Interviewer: The target is a GGDEF domain-containing protein from Aeromonas: MTGLVKHGSIKYAALIEFDRMRRSGEHFFIAMIDLNHFKSVNDSYGHAIGDVVIGTIATLLRKRLRRSDKAGRYGGEEFMVVLPKCSAMDAKLLIESILGSFRDIHFSAGQQSFSCTFSTGIACSSTGYADADMMMNASDQRLYKAKRSGRNRVCVNIEGE

The starting minibinder is: SDDEENERNIRLIRFTARGFRKSQRDAIKLLRRLREALKGASGGKVDKEEVKDLIEDLAFNVEYMRADVSVMLRLLRKIQ

Modelled complex:
């Protein structure tokens, strides 16, 4: 049990926040997070250990996010975070702080110890997406860029960067 | 600039400390639950799976706090 919102609920939270942004003009962020090499964790240590890894990232999200923030499991190894009312710098730094703690966690599998990282793509509503689905796709494209750039990082599409 | 980098690292420390504080509160709750589970065992009956789960959850929170301290110390070294 991750203690995060359910799959459908996190997509719905993104839709609600997009509609709120349209009415208020106050921009928000979507972060798409993907665990690196998660198949290898399951293959090497079994699904029970993989579930511990999933539970750990969910716990770190819950411990770091504000009450107004929402996070949910988006896929088997993917999480989505909706960050209302923050700056681009704060959104990036918040996720980077979670990554920093996550990659320092020692997971135990019998007598073995291992660590994990994740990659993240962040999209800002100020870019001017037609709808929440396009904004979610943009966060996924930035996630793909983070993976291609070496993984274990947060990629934000800030013009000129 | 050194001031901008310092501000960034200070903010990262603050985010990390928030996570640490939550893990501290969770550990305190787990210790209370452990005490209650063991108190219920005074009649010679103990739910060993419940006690094991509580101790394992406590171990996770200790690891979370350890990682957070390690990160905060690393960030502090970057501040000029």
């Amino acid at each position: 049990m991750t203690g995060l919102v359910k799959h459908g609920s996190i997509k719905y939270a993104a839709l609600i926040e997009f509609d709120r942004m349209r009415r208020s003009g106050e921009h928000f962020f979507i972060a798409m997070i993907d665990l690196n090499h998660f198949k290898s964790v399951n293959d090497s240590y079994g699904h029970a250990i993989g579930d511990v890894v999933i539970g750990t990232i969910a716990t770190l999200l819950r411990k770091r996010l504000r009450r107004s923030d929402k996070a949910g499991r988006y896929g088997g190894e993917e999480f989505m975070v909706v960050l209302p009312k923050c700056s681009a710098m704060d959104a990036k730094l918040l996720i980077e702080s979670i990554l920093g703690s996550f990659r320092d966690i020692h997971f135990s599998a019998g007598q073995q110890s291992f660590s994990c990282t994740f990659s993240t793509g962040i999209a800002c509503s100020s870019t001017g997406y037609a709808d929440a689905d396009m904004m979610m796709n943009a966060s996924d494209q930035r996630l793909y860029k983070a993976k291609r750039s070496g993984r274990n990082r947060v990629c934000v599409n800030i013009e000129g960067e | 600039s050194d001031d901008e980098e310092n501000e960034r690292n200070i903010r990262l420390i603050r985010f990390t400390a928030r996570g640490f504080r939550k893990s501290q509160r969770d550990a305190i709750k787990l210790l209370r639950r452990l005490r209650e589970a063991l108190k219920g065992a005074s009649g010679g009956k103990v739910d060993k799976e419940e006690v094991k789960d509580l101790i394992e959850d406590l171990a996770f929170n200790v690891e979370y706090m350890r990682a957070d301290v390690s990160v905060m110390l690393r960030l502090l070294r970057k501040i000029q």

Designer: The structures are models, so every effect on binding is a prediction rather than a measurement.

Interviewer: The first design combines F15H, E63S and S70Y. On the target, F15 rests against L93, L94 and S97, E63 touches I105 and hydrogen-bonds to the H106 backbone, and S70 hydrogen-bonds to D104. What does this do to affinity?

Designer: It lowers predicted affinity sharply, leaving no reliable pose. Three contact points change together, so none can be singled out.

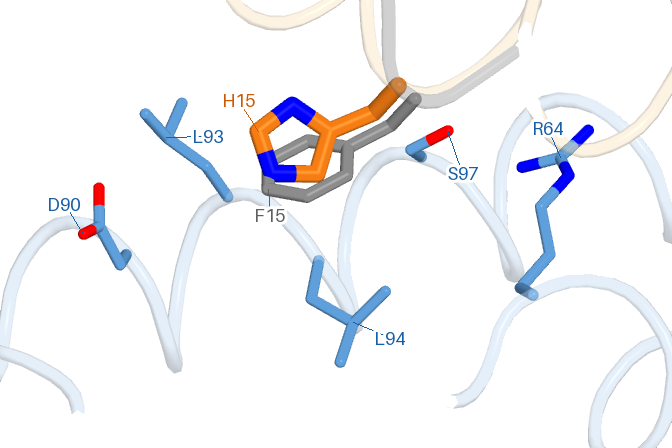
F15H beside target L93, L94 and S97, with the old side chain gray, the new one orange and target residues blue. Throughout, dashed lines are the polar contacts of just the one model drawn; the description keeps to bonds found in a majority of the models.

Interviewer: R11F replaces an arginine that forms a salt bridge with target D90 and touches L93. How does the bound state respond?

Designer: It is strongly destabilised in the model, with no dependable placement. Phenylalanine could suit a leucine neighbour, but cannot pair with aspartate, which probably matters more.

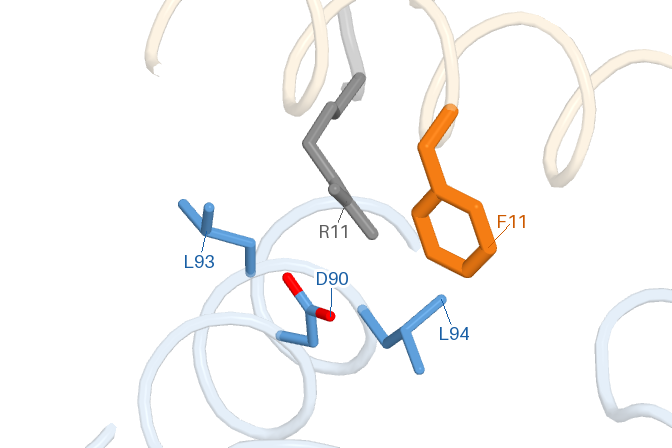
R11F near target D90, L93 and L94.

Interviewer: R18 hydrogen-bonds to the backbone of target R64. Is R18K an improvement?

Designer: No, it's a predicted step backward. Lysine finds no lasting contact, and binder S23 loses its hydrogen bond to target K63, although V71 gains contact with target G100. Lysine may lack the reach.

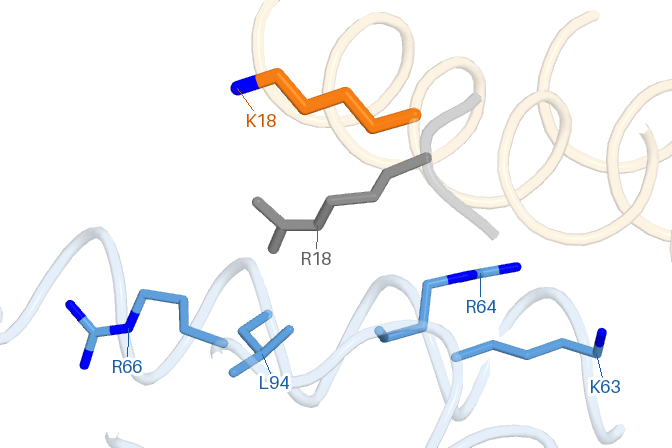
R18K near target K63 and R64.

Interviewer: Now F15W, D26R and V71A. F15 lies on the target's leucine patch, D26 pairs with its K63, and V71 touches its D104. What happens to binding?

Designer: It likely falls steeply, and the pose becomes uncertain. Arginine facing lysine could repel, but the added bulk at 15 or lost bulk at 71 could also contribute.

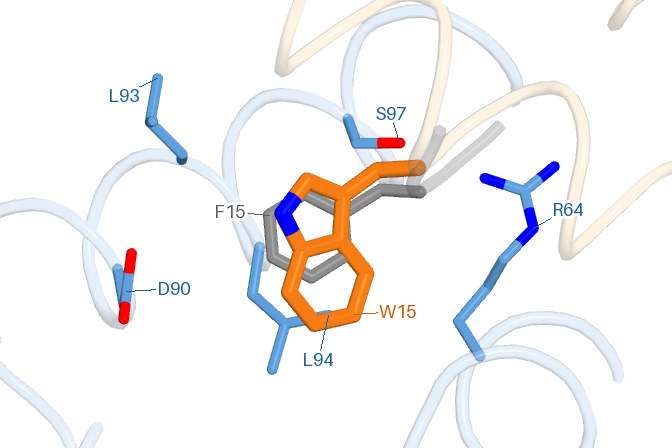
F15W near target L93, L94 and S97.

Interviewer: R74 forms a salt bridge with target D104. What does R74K do to affinity?

Designer: It raises predicted affinity, making this the best design so far. Lysine keeps the bridge, and binder R66 forms another with D104. The smaller side chain may leave R66 room in this setting.

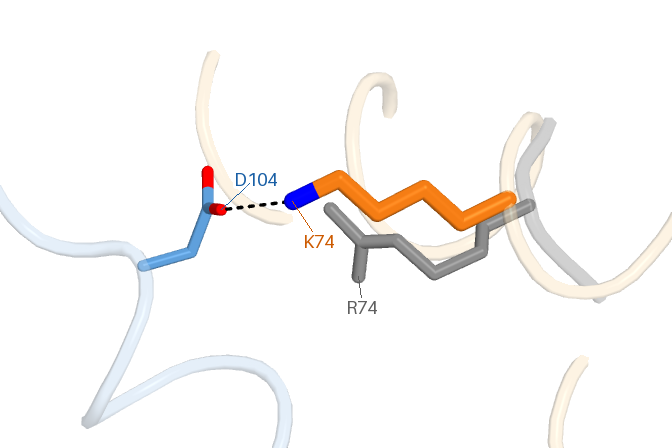
R74K beside target D104.

Interviewer: K39 has no steady contact with the target. How does K39R affect the bound state?

Designer: The modelled bound state is essentially unaltered. Arginine makes no lasting contact either, and we keep K39.

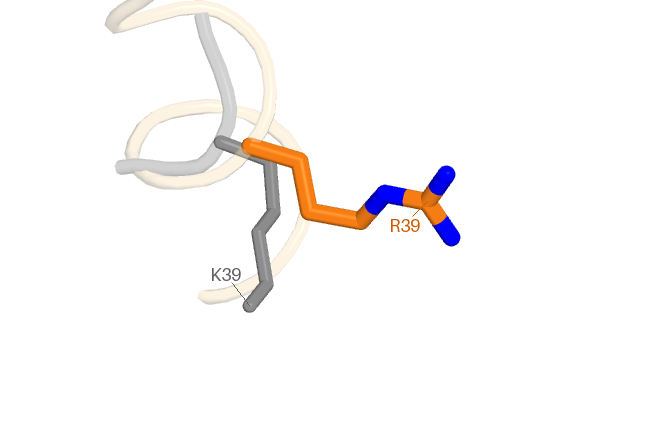
K39R, with no target residue close enough to draw.

Interviewer: A67 sits against target D104 and I105. Does A67I improve on the best design so far?

Designer: No, it's a large predicted step backward, without a credible pose. Branched isoleucine probably overfills a space that fits a methyl group.

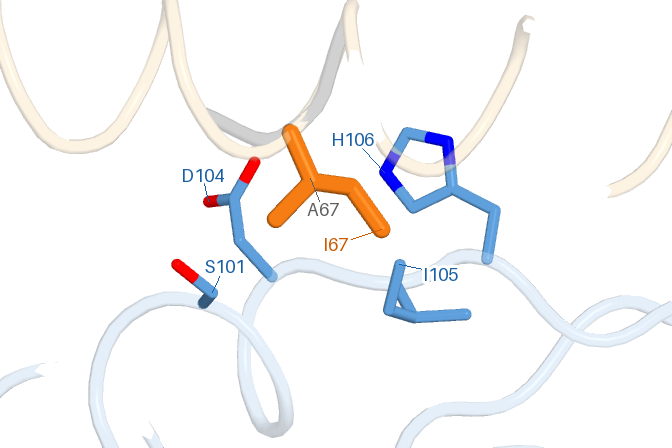
A67I laid onto the earlier pose, near target D104 and I105.

Interviewer: G19 only grazes target K63 and R64. What happens with G19A?

Designer: Binding likely drops a long way, and the model cannot place the binder reliably. Glycine may allow the first helix an approach so close that even a methyl interferes.

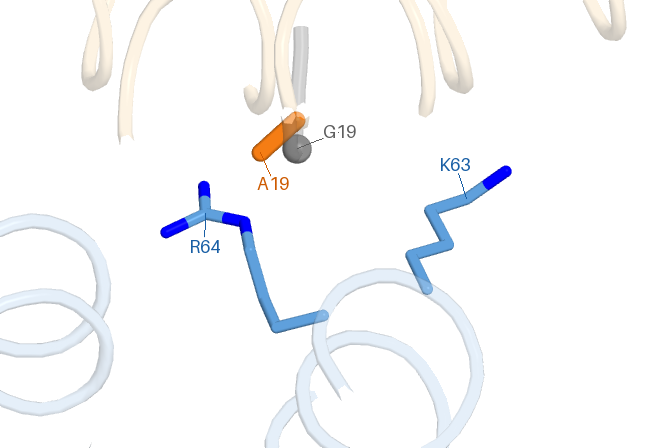
G19A near target K63 and R64.

Interviewer: Binder R66 holds target D104 through a salt bridge and a hydrogen bond to its backbone. What does R66S do to affinity?

Designer: It greatly lowers predicted affinity, and no clear pose emerges. Serine is uncharged and presumably too short to replace either interaction.

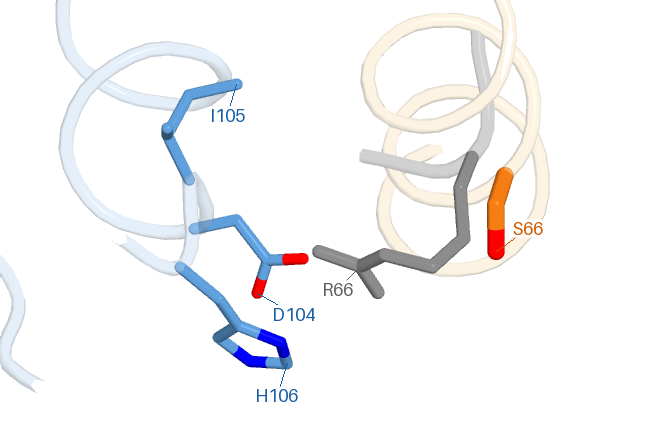
R66S laid onto the earlier pose, near target D104, I105 and H106.

Interviewer: V71 leans on target D104. How would you characterise the effect of V71H on the bound state?

Designer: It is stabilised in the prediction, so H71 joins K74 in the best design so far. Histidine contacts target S97, G100 and S101, and gains a backbone-mediated hydrogen bond with D104. Binder R66 now touches target H106 and S70 packs against D104. R18's hydrogen bond, R66's salt bridge and E63's contact with I105 disappear, but a polar ring covering these small target residues seems to outweigh that.

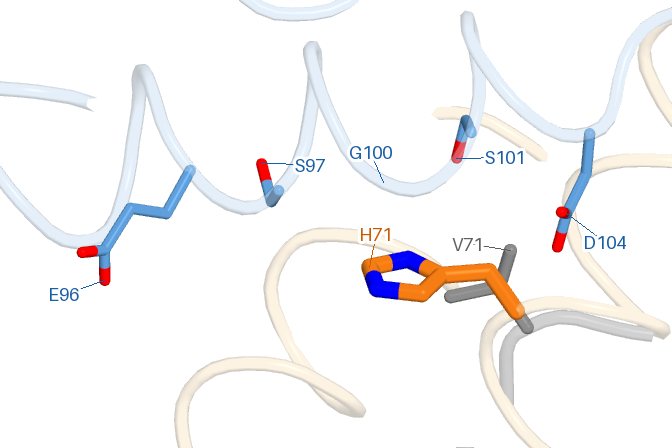
V71H beside target S97, G100, S101 and D104.

Interviewer: Take R11Y, F60Y and R66E. On the target, R11 pairs with D90, F60 touches V52, and R66 engages H106 and the D104 backbone. Is that an improvement?

Designer: No, it's predicted to be far worse, with no trustworthy pose. Losing both arginines near target aspartates is a plausible cause, though the mutations aren't separated.

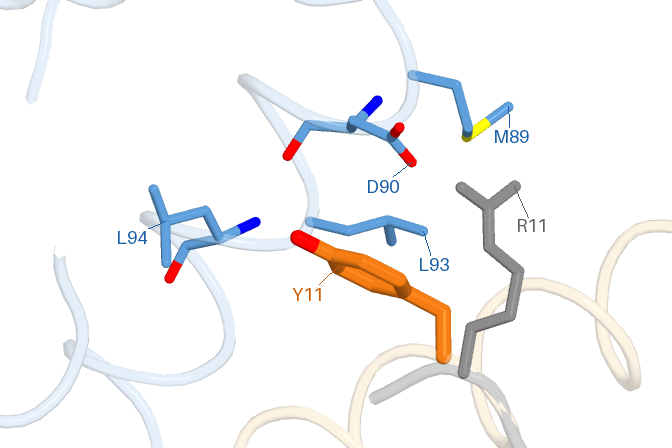
R11Y laid onto the earlier pose, near target D90 and L93.

Interviewer: What happens with R18K, A67R and S70L? R18 now just brushes target R64, A67 meets D104 and I105, and S70 touches and hydrogen-bonds to D104.

Designer: Binding likely plunges, and the placement is unresolved. Arginine may crowd position 67, and leucine cannot make serine's hydrogen bond, but each one's share is unknown.

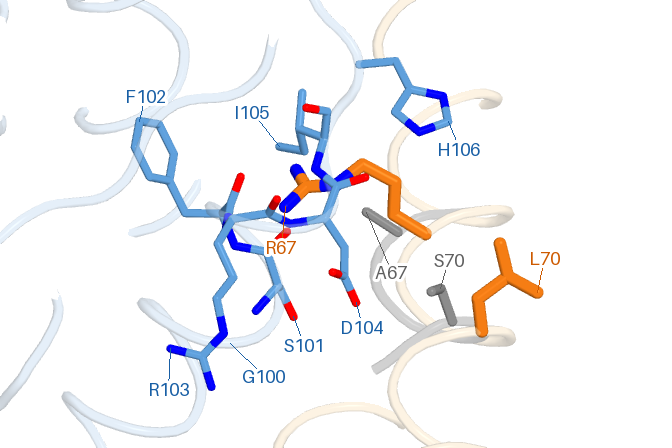
A67R and S70L laid onto the earlier pose, near target D104, I105 and H106.

Interviewer: E63 hydrogen-bonds to the backbone of target H106. What does E63T do to affinity?

Designer: It lowers predicted affinity substantially. Threonine touches target I105 but loses the hydrogen bond, probably because it is too short. Binder F60, R66 and H71 also lose contact with target V52, H106 and S101, respectively.

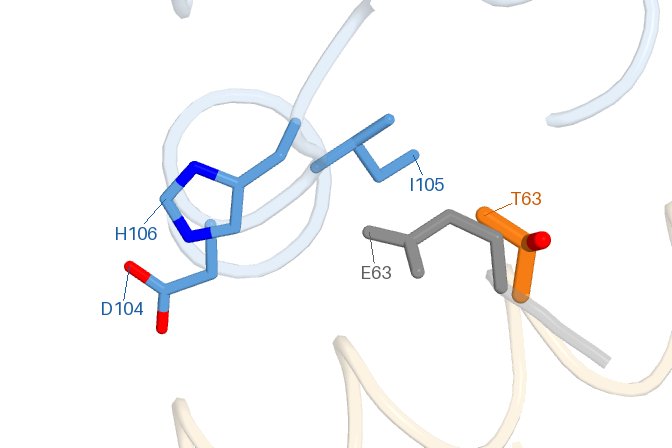
E63T beside target I105 and H106.

Interviewer: Consider R25K, R35Q and K74R. R25 and R35 make no steady target contact, while K74 pairs with target D104. How does the bound state fare?

Designer: It is about the same in the model, so none is carried forward. Positions 25 and 35 stay unengaged. R74 keeps the bridge and hydrogen-bonds to the target's G100 backbone, but lies against positively charged R103. Binder K22, Y64 and H71 also gain contacts. Gains and repulsion may cancel, and lysine's earlier advantage may depend on its surroundings.

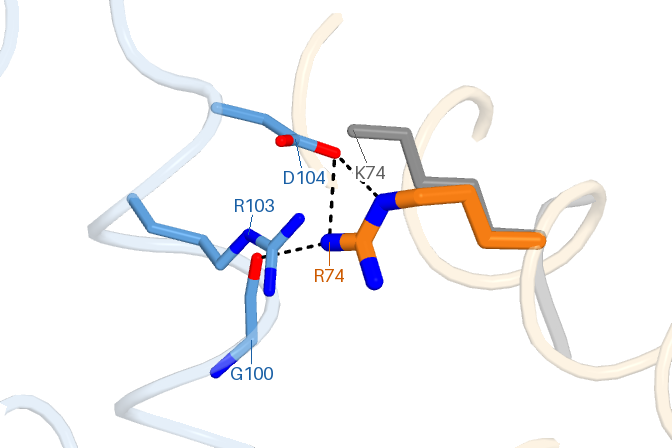
K74R near target G100, R103 and D104.

Interviewer: Next come L12F, T16A and D26Q. On the target, L12 touches L93, E96 and S97, T16 skims R64, S97 and S101, and D26 pairs with K63. Is this an improvement?

Designer: No, it's a major predicted setback, with no convincing pose. Crowding at 12 or losing the charge at 26 could explain it, and T16A cannot be judged separately.

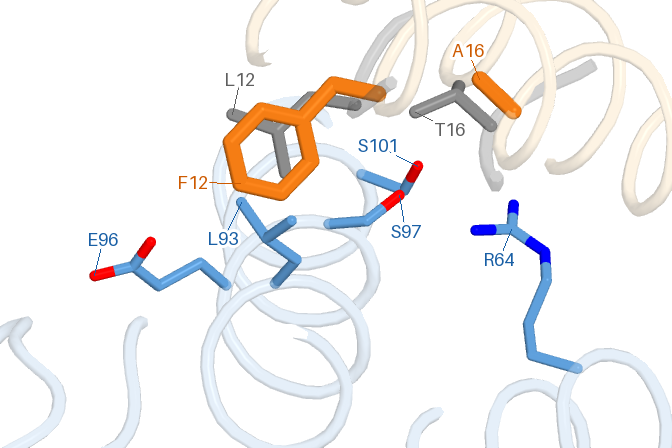
L12F and T16A near target R64, L93, E96, S97 and S101.

Interviewer: What happens with F15L, F60L and Y64F? On the target, F15 touches L93 and L94, F60 touches V52, and Y64 lies against T59, K63 and I105.

Designer: Binding likely goes up, and all three are kept. L15 contacts target L93 and S97, L60 meets T59, and F64 adds T56 and L60 to tyrosine's partners. Binder G19 and S23 gain hydrogen bonds to target R64, while K22's packing and N61's hydrogen bond with target K63 go, as does H71's contact with S101. Smaller nonpolar side chains may let the helices settle closer, but the credit belongs to the set.

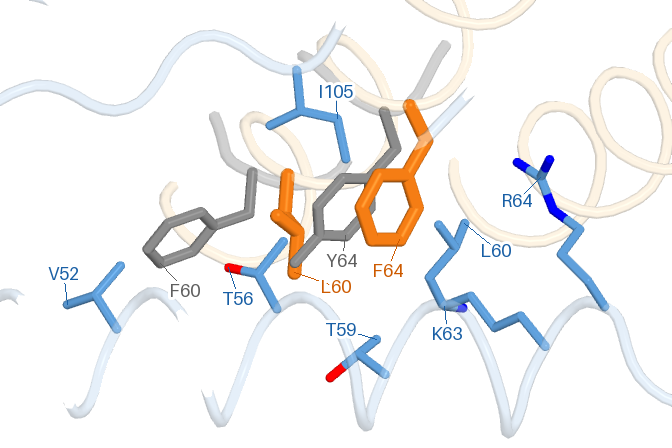
Y64F and F60L near target V52, T56, T59, L60, K63 and I105.

Interviewer: Which design is best overall?

Designer: That one, with F15L, F60L, Y64F, V71H and R74K. It is predicted to bind far better than the start, with a confidently modelled interface: SDDEENERNIRLIRLTARGFRKSQRDAIKLLRRLREALKGASGGKVDKEEVKDLIEDLALNVEFMRADVSHMLKLLRKIQ

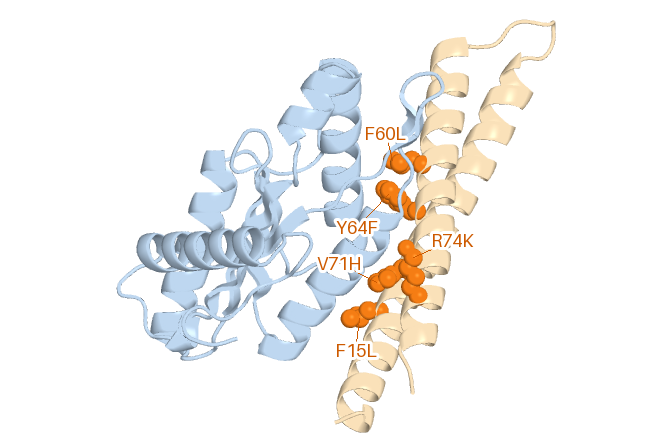
The final complex, with the target pale blue, the binder pale orange and side chains that differ from the start as orange spheres.

Interviewer: What does this target want from a binder?

Designer: The predictions favor nonpolar side chains over two areas: binder L12 and L15 on target L93 and S97, and binder L60 and F64 around target T59, with F64 reaching L60 and I105. Histidine suits binder position 71, over target S97 and G100.

Around these, they favor matched charges and hydrogen bonds. Binder R11 pairs with target D90, D26 with K63, and the unchanged D68 with R64. Binder R66, S70 and K74 surround target D104, and the long E63 reaches the H106 backbone.

They argue against enlarging the binder's G19 or A67, shortening its E63 or R66, or trading R11's charge for an aromatic ring.